The starting design is a 122-residue nanobody that sits against a largely helical face of a bacterial NIF system FeS cluster assembly NifU C-terminal domain-containing protein. All structures and binding effects here are computed, so experiments might show something different.

Target: MPARANTNTAAEPAGHGASGQPAARSHAATRERIGTIINLIRPAVQSDGGDVEFVEFTPGGVVRIRLHGACVGCPSSIITLKSGIERNLRDHVPEVVRVEAVE

Starting nanobody: QVQLVESGGGLVQPGGSLRLSCAASGFELEFLWTTWVRQAPGKGPEWIADIYLKETEIRDDSTKGRFTISRDNAKNTLYLQMTSLKPEDTALYYCTAGFWPSYGGGFTPAYRGPGTQVTVSS

Folding the sequences together gives this model.
Amino acid sequence: MPARANTNTAAEPAGHGASGQPAARSHAATRERIGTIINLIRPAVQSDGGDVEFVEFTPGGVVRIRLHGACVGCPSSIITLKSGIERNLRDHVPEVVRVEAVE
Amino acid sequence: QVQLVESGGGLVQPGGSLRLSCAASGFELEFLWTTWVRQAPGKGPEWIADIYLKETEIRDDSTKGRFTISRDNAKNTLYLQMTSLKPEDTALYYCTAGFWPSYGGGFTPAYRGPGTQVTVSS
Repeated sequence: MPARANTNTAAEPAGHGASGQPAARSHAATRERIGTIINLIRPAVQSDGGDVEFVEFTPGGVVRIRLHGACVGCPSSIITLKSGIERNLRDHVPEVVRVEAVE
Repeated sequence: QVQLVESGGGLVQPGGSLRLSCAASGFELEFLWTTWVRQAPGKGPEWIADIYLKETEIRDDSTKGRFTISRDNAKNTLYLQMTSLKPEDTALYYCTAGFWPSYGGGFTPAYRGPGTQVTVSS
């Protein structure tokens, strides 16, 4: 694994000072960002014969995905896809607690 | 259209320099694990260097100090600056991008380019 130095703790364009306090990022805005990130890898997964569907983002921070095609028939592929998606999301979307694959 | 396309390879004298580019289209490199890999005839792939979360890592001791990886997110392009080239650097150089460092076997989806040939004449 490459060594990492996190020299930047806040890359989000979060601003405050406006009344109405939408926080740094609303649940809807966070859901949109999660979908954008998941979509980054979908073409690579599709070229391998599978796909990933973004199902929901719960209030508790759980992202639910559904795997399709070649991904479904191999448990190691499921584990690999889930863990990579989870790591990437947690690295870029601090509101994400974990990722679950659903039926 | 989603792809990675490498350029900048060619025939170069020992001691020379080259700058390889890997341009991505259809997706953003900024959020992905991006890697330069080379493969010479009769050898396995060699992972040269990668970038993730603004961290860089030189993977191959033989290129340490001679090769530098960088990424320009505005141009959506990964670079490999090579100096002091040697005949043993002759290889097909390609880039990968994904959610994984892609070192092991098994199912690891990633974008991959067709590569650009670097030939260092001996």

Numbering is sequential along each chain, not by an antibody scheme. The binder's CDR3 covers a mostly nonpolar target patch: Phe99 rests on Ile37, Ile41, Gly84, Ile85 and Asn88, Trp100 lies beside it, and Tyr111 hydrogen-bonds to the backbone of Leu40. From CDR1, Phe31 and Leu32 also meet target Leu40, while Tyr52 of CDR2 hydrogen-bonds to target Asp91.

## Design 1: S102P/T108L

In CDR3, Ser102 has no lasting target contact and Thr108 only grazes target Thr80. The predicted consequence of S102P/T108L is strengthened binding, and it becomes the current lead. Leu108 now rests against Thr80, while Pro102 stays free. Better packing or a stiffer loop could be responsible.

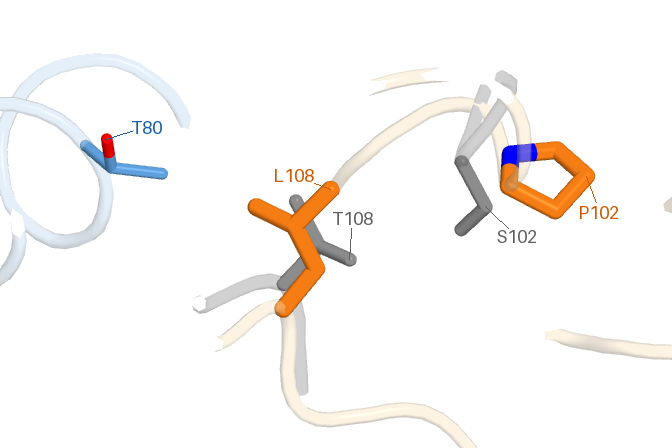
S102P/T108L near target Thr80, with old side chains gray, new ones orange and target residues blue. Here and below, any dashes link polar atoms that lie close in one sampled model; the text goes by what most predictions agree on, which may be fewer bonds.

## Design 2: T34M

Thr34, in CDR1, does not engage the target. Our model estimates that T34M greatly diminishes binding. No reliable pose emerges, so contacts offer no explanation, though the longer methionine may disturb the nanobody's own packing.

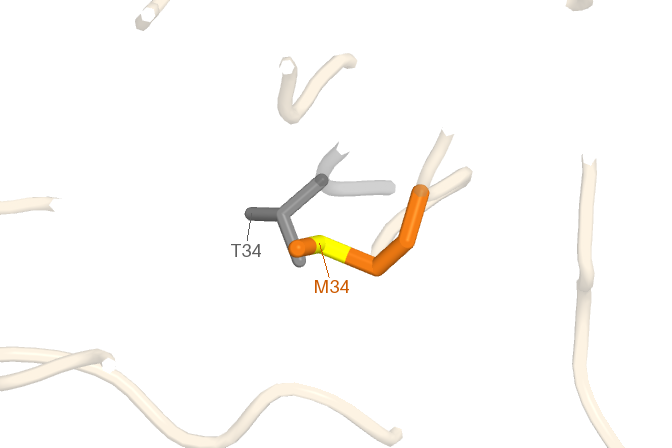
T34M, with no target residue close enough to draw.

## Design 3: F27L

Phe27 of CDR1 brushes target Leu40. The F27L variant's predicted affinity decreases. The nanobody docks differently, with Leu27 against target Pro43 and Ala44, suggesting that the ring helps position CDR1.

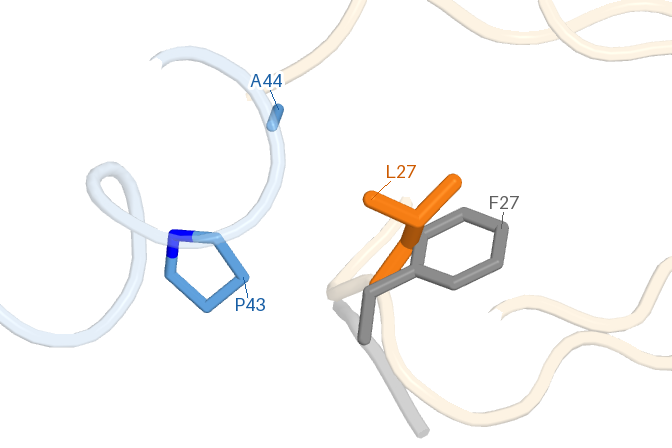
F27L near target Pro43 and Ala44, with the old binder laid onto the new pose.

## Design 4: R59F

Arg59 of CDR2 has no stable partner on the target. With R59F, modelled binding is on par with that of the current lead, which is retained. Phe59 finds no partner either, which likely explains the indifference.

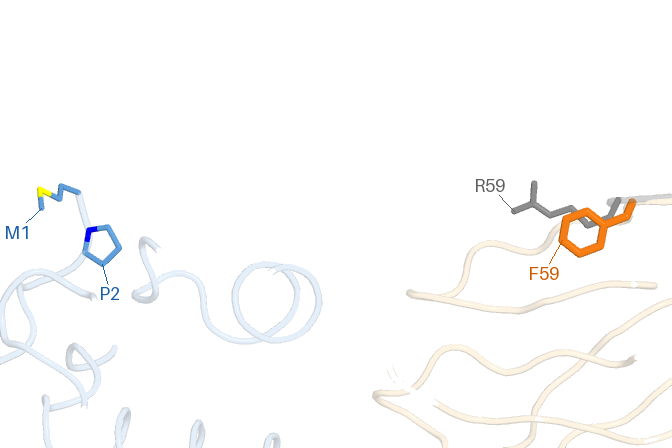
R59F with target Met1 and Pro2.

## Design 5: F99K

The binder's Phe99 lies on the patch around target Ile37, Ile41 and Ile85. F99K is predicted to impair binding severely. The variant cannot be placed with confidence, plausibly because burying a charge among isoleucines is costly.

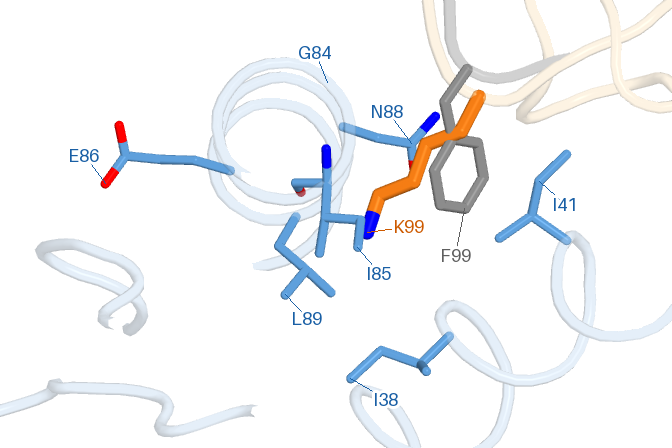
F99K laid onto the earlier pose, near target Ile41, Gly84, Ile85 and Asn88.

## Design 6: F31L/F99L/A110L

The binder's Phe31 touches target Leu40 and His92, Phe99 occupies the isoleucine patch, and Ala110 skims target Ala44. The computed consequence of F31L/F99L/A110L is stronger binding, making this the current lead.

Leu31 keeps the old contacts, Leu99 gives up only target Ile37, and Leu110 reaches target Ile41 and Ala44. As the pose shifts, the binder's Trp100 leaves Ile41 and Leu81 and meets Ser83. Several leucines may fit this nonpolar surface better, but no single substitution can take the credit.

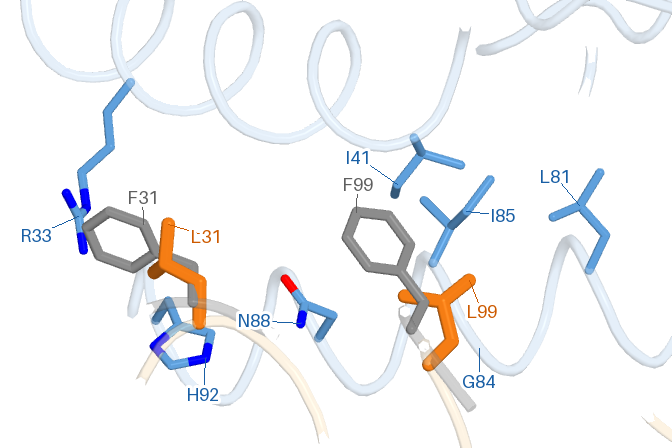
F31L/F99L near target Ile41, Ile85, Asn88 and His92.

## Design 7: L31F/L99F/W100G

Here the binder's Leu31, on target Leu40 and His92, and Leu99, on the isoleucine patch, revert to phenylalanine, while Trp100, on target Ser83 and Gly84, becomes glycine. Our model estimates that binding diminishes sharply. Both rings pack against the target, but Gly100 holds nothing. Losing tryptophan's surface and loosening the loop is a plausible cause, although it is not isolated here.

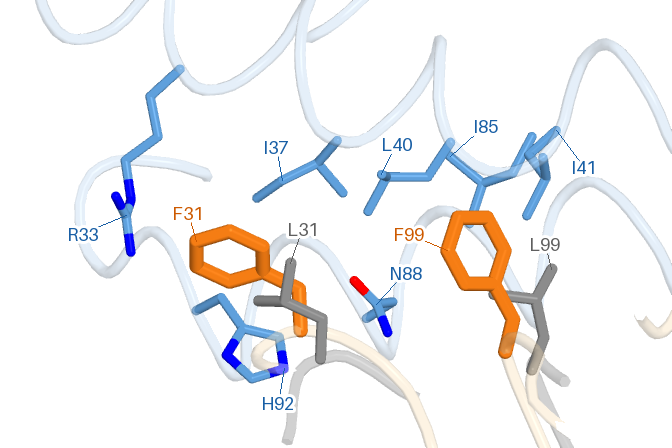
L31F/L99F near target Ile37, Leu40, Ile41 and His92.

## Design 8: W100P

The binder's Trp100, lying over target Ser83 and Gly84, now changes alone. The W100P variant's expected affinity decreases. Pro100 moves to target Arg87 and Asn88, and the binder's Tyr52 trades its hydrogen bond to His92 for one to Asn88. A broad ring probably covers the flat helix surface at Gly84 better.

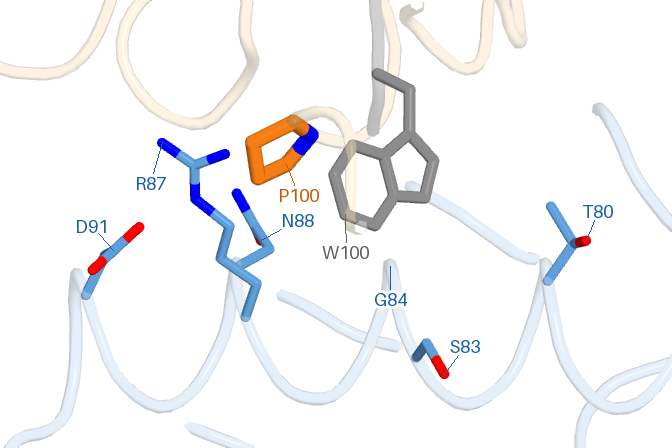
W100P near target Ser83, Gly84, Arg87 and Asn88.

## Design 9: L110K/Y111V

In CDR3, Leu110 contacts target Ile41 and Ala44, and Tyr111 hydrogen-bonds to the target's Leu40 backbone. Predicted binding of L110K/Y111V is far weaker than that of the current lead. Lys110 turns to target Ser47 and Asp48, while Val111 touches Ala44 but lacks the hydrogen bond. Either the lost nonpolar packing or the lost bond could matter.

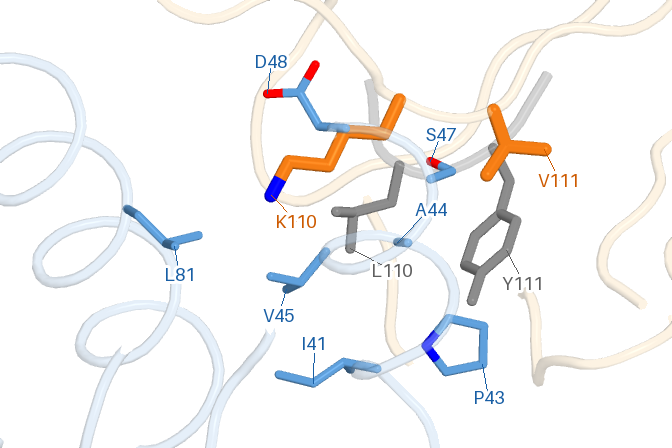
L110K/Y111V near target Ile41, Ala44, Ser47 and Asp48.

## Design 10: P109I

In the current lead, Pro109 makes no persistent target contact. P109I is expected to make little difference to binding and is not carried forward. Ile109 is equally unengaged, and nearby gains and losses may cancel as the pose shifts.

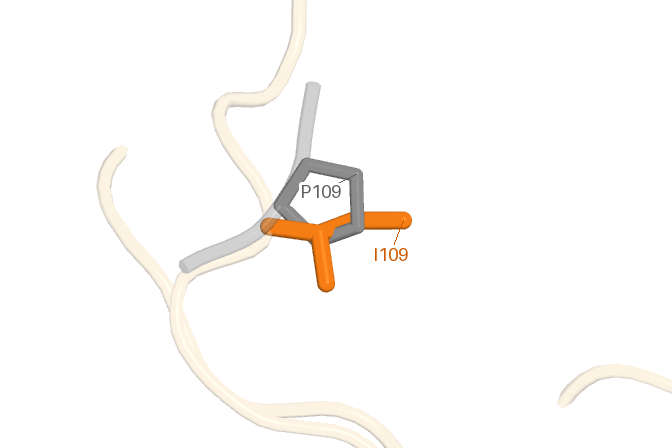
P109I, with no target residue within drawing range.

## Design 11: P101L

Pro101 of CDR3 has no regular partner on the target. The predicted consequence of P101L is strengthened binding, and it becomes the current lead. Leu101 only grazes target Thr80, Leu81 and Gly84, but the pose shifts: the binder's Pro102 gains Ser83, and its Leu31 exchanges Leu40 for Ile37. Releasing proline's backbone constraint may let the loop settle better.

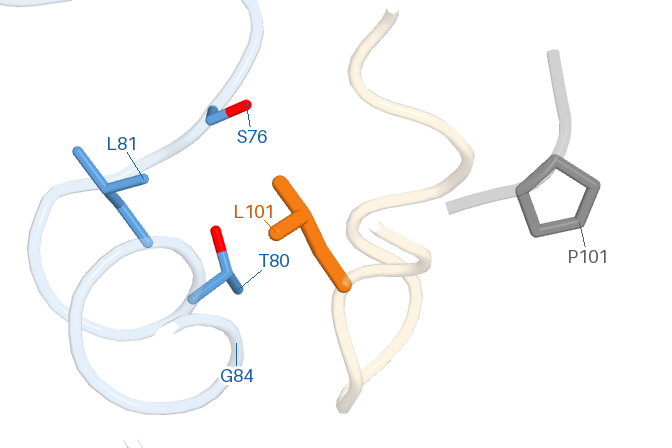
P101L near target Thr80, Leu81 and Gly84, with the old binder laid onto the new pose.

## Design 12: W33R

The binder's Trp33, in CDR1, no longer holds the target. Our model estimates that W33R leaves binding essentially unchanged, and tryptophan stays. The arginine forms no lasting contact either, so this position seems to contribute little in this pose.

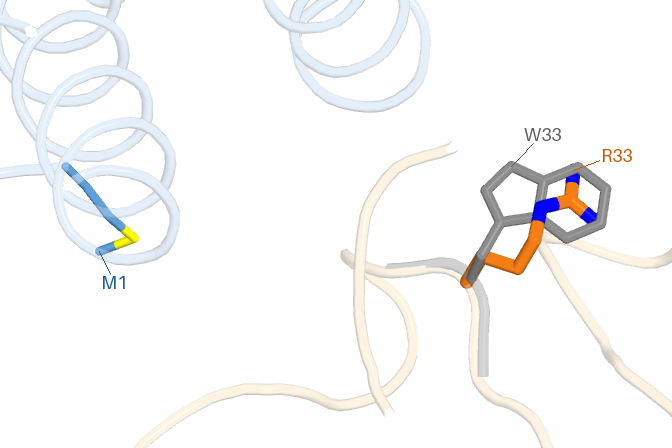
W33R with target Met1.

## Design 13: E28P/P102G/Y103D

The binder's Glu28 forms a salt bridge with target Arg33, Pro102 rests on target Ser83 and Gly84, and Tyr103 also meets Ser83. The E28P/P102G/Y103D variant's computed affinity decreases. Pro28 and Asp103 are disengaged, and Gly102 merely skims target Arg87. The missing charge pair, reduced packing and a looser loop could each contribute.

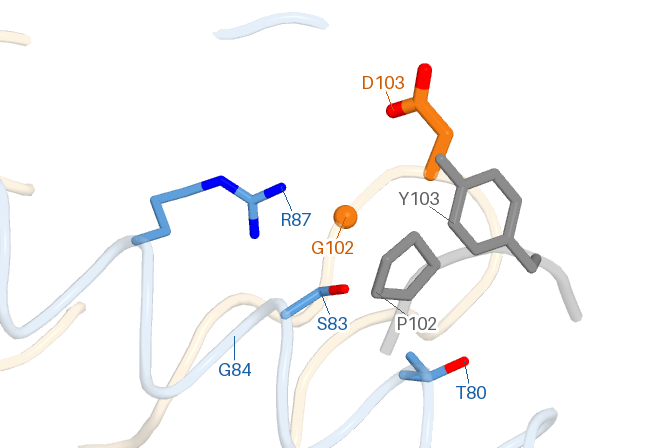
P102G/Y103D near target Thr80, Ser83, Gly84 and Arg87.

## Design 14: L31I/L99I/Y111I

The binder's Leu31 touches target Ile37 and His92, Leu99 touches target Ile41 and Asn88, and Tyr111 holds target Leu40. With isoleucine at all three, modelled binding is weaker than that of the current lead. Ile31 and Ile99 make broadly similar contacts, whereas Ile111 loses both packing and hydrogen bond. That points to the tyrosine, though isoleucine's different branching may also matter at the other two sites.

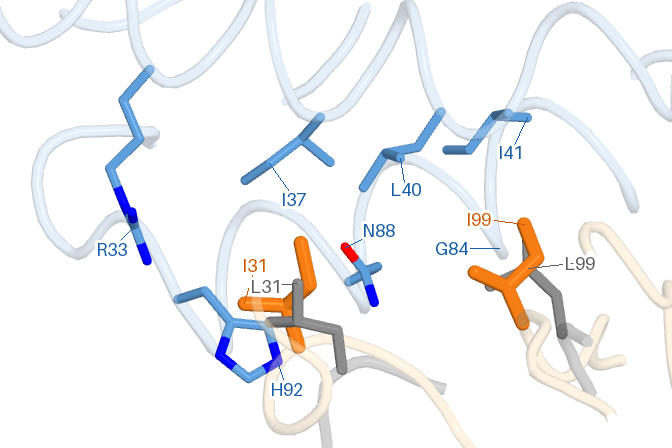
L31I/L99I near target Leu40, Ile41, Asn88 and His92.

## Design 15: L32F

Leu32 of CDR1 makes only glancing contact with target Asn88. L32F is predicted to improve binding and becomes the current lead. Phe32 lies against target Leu40, and the shifted pose brings the binder's Leu108 onto Ala44. The larger ring likely reaches nonpolar surface that leucine had ceased to cover.

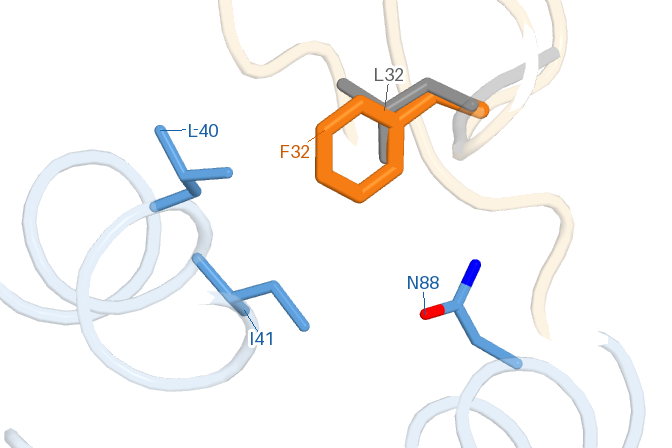
L32F near target Leu40, Ile41 and Asn88.

## Design 16: L99Y/Y103L

In CDR3, Leu99 contacts target Ile41 and Asn88, and Tyr103 contacts target Ile79 and Ser83. The predicted consequence of L99Y/Y103L is greatly weakened binding. Tyr99 hydrogen-bonds to target Asp91 and the Asn88 backbone, but both it and the binder's Leu110 leave Ile41, and Leu103 makes only faint contact. The new hydrogen bonds apparently cannot repay the lost packing, although the two substitutions are not separated.

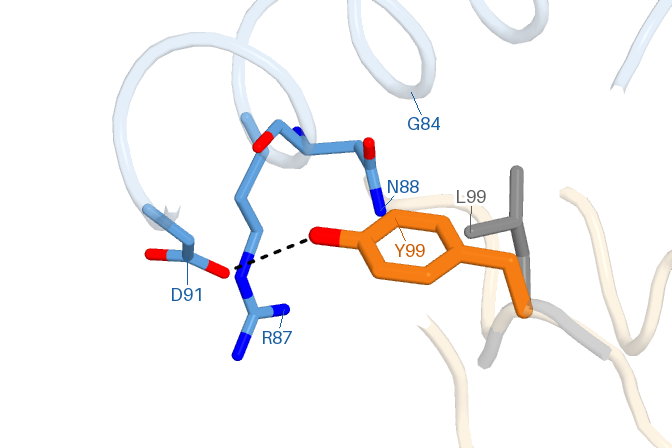
L99Y near target Gly84, Arg87, Asn88 and Asp91, with the old binder laid onto the new pose.

## What the predictions favor

The best design overall is Design 15, which carries F31L/L32F/F99L/P101L/S102P/T108L/A110L. Its predicted binding is far better than the starting nanobody's, and its interface is modelled with confidence.

Final nanobody: QVQLVESGGGLVQPGGSLRLSCAASGFELELFWTTWVRQAPGKGPEWIADIYLKETEIRDDSTKGRFTISRDNAKNTLYLQMTSLKPEDTALYYCTAGLWLPYGGGFLPLYRGPGTQVTVSS

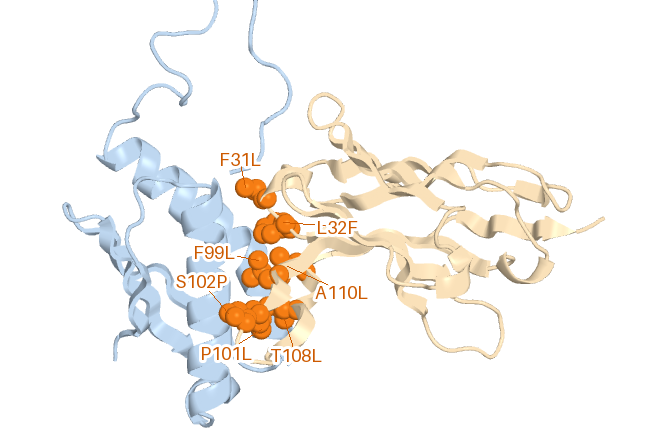
The final complex, with the target pale blue, the binder pale orange and side chains that differ from the start as orange spheres.

The predictions favor nonpolar coverage of target Ile37, Leu40, Ile41 and Ala44. The binder supplies it through phenylalanines at 27 and 32, each supported by a single substitution, and leucines at 31, 99, 108 and 110, introduced only in combinations. Along the target helix bearing Ser83 and Gly84, the favored loop has leucine at 101, with Pro102 and Tyr103 making the contacts. Tryptophan is preferred to proline at 100, though it is not a main contact in the final pose.

Around this core, the favored design keeps three polar links from binder to target: Glu28 to Arg33, Tyr52 to Asp91 and His92, and Tyr111 to the Leu40 backbone. The backbone of binder residue 31 also hydrogen-bonds to target Asn88 and His92.

The predictions disfavor lysine at binder position 99 and, less conclusively, tyrosine there, lysine at 110, glycine at 100 or 102, and loss of Tyr111. They also disfavor methionine at 34, a reminder that a position can matter without holding the target itself.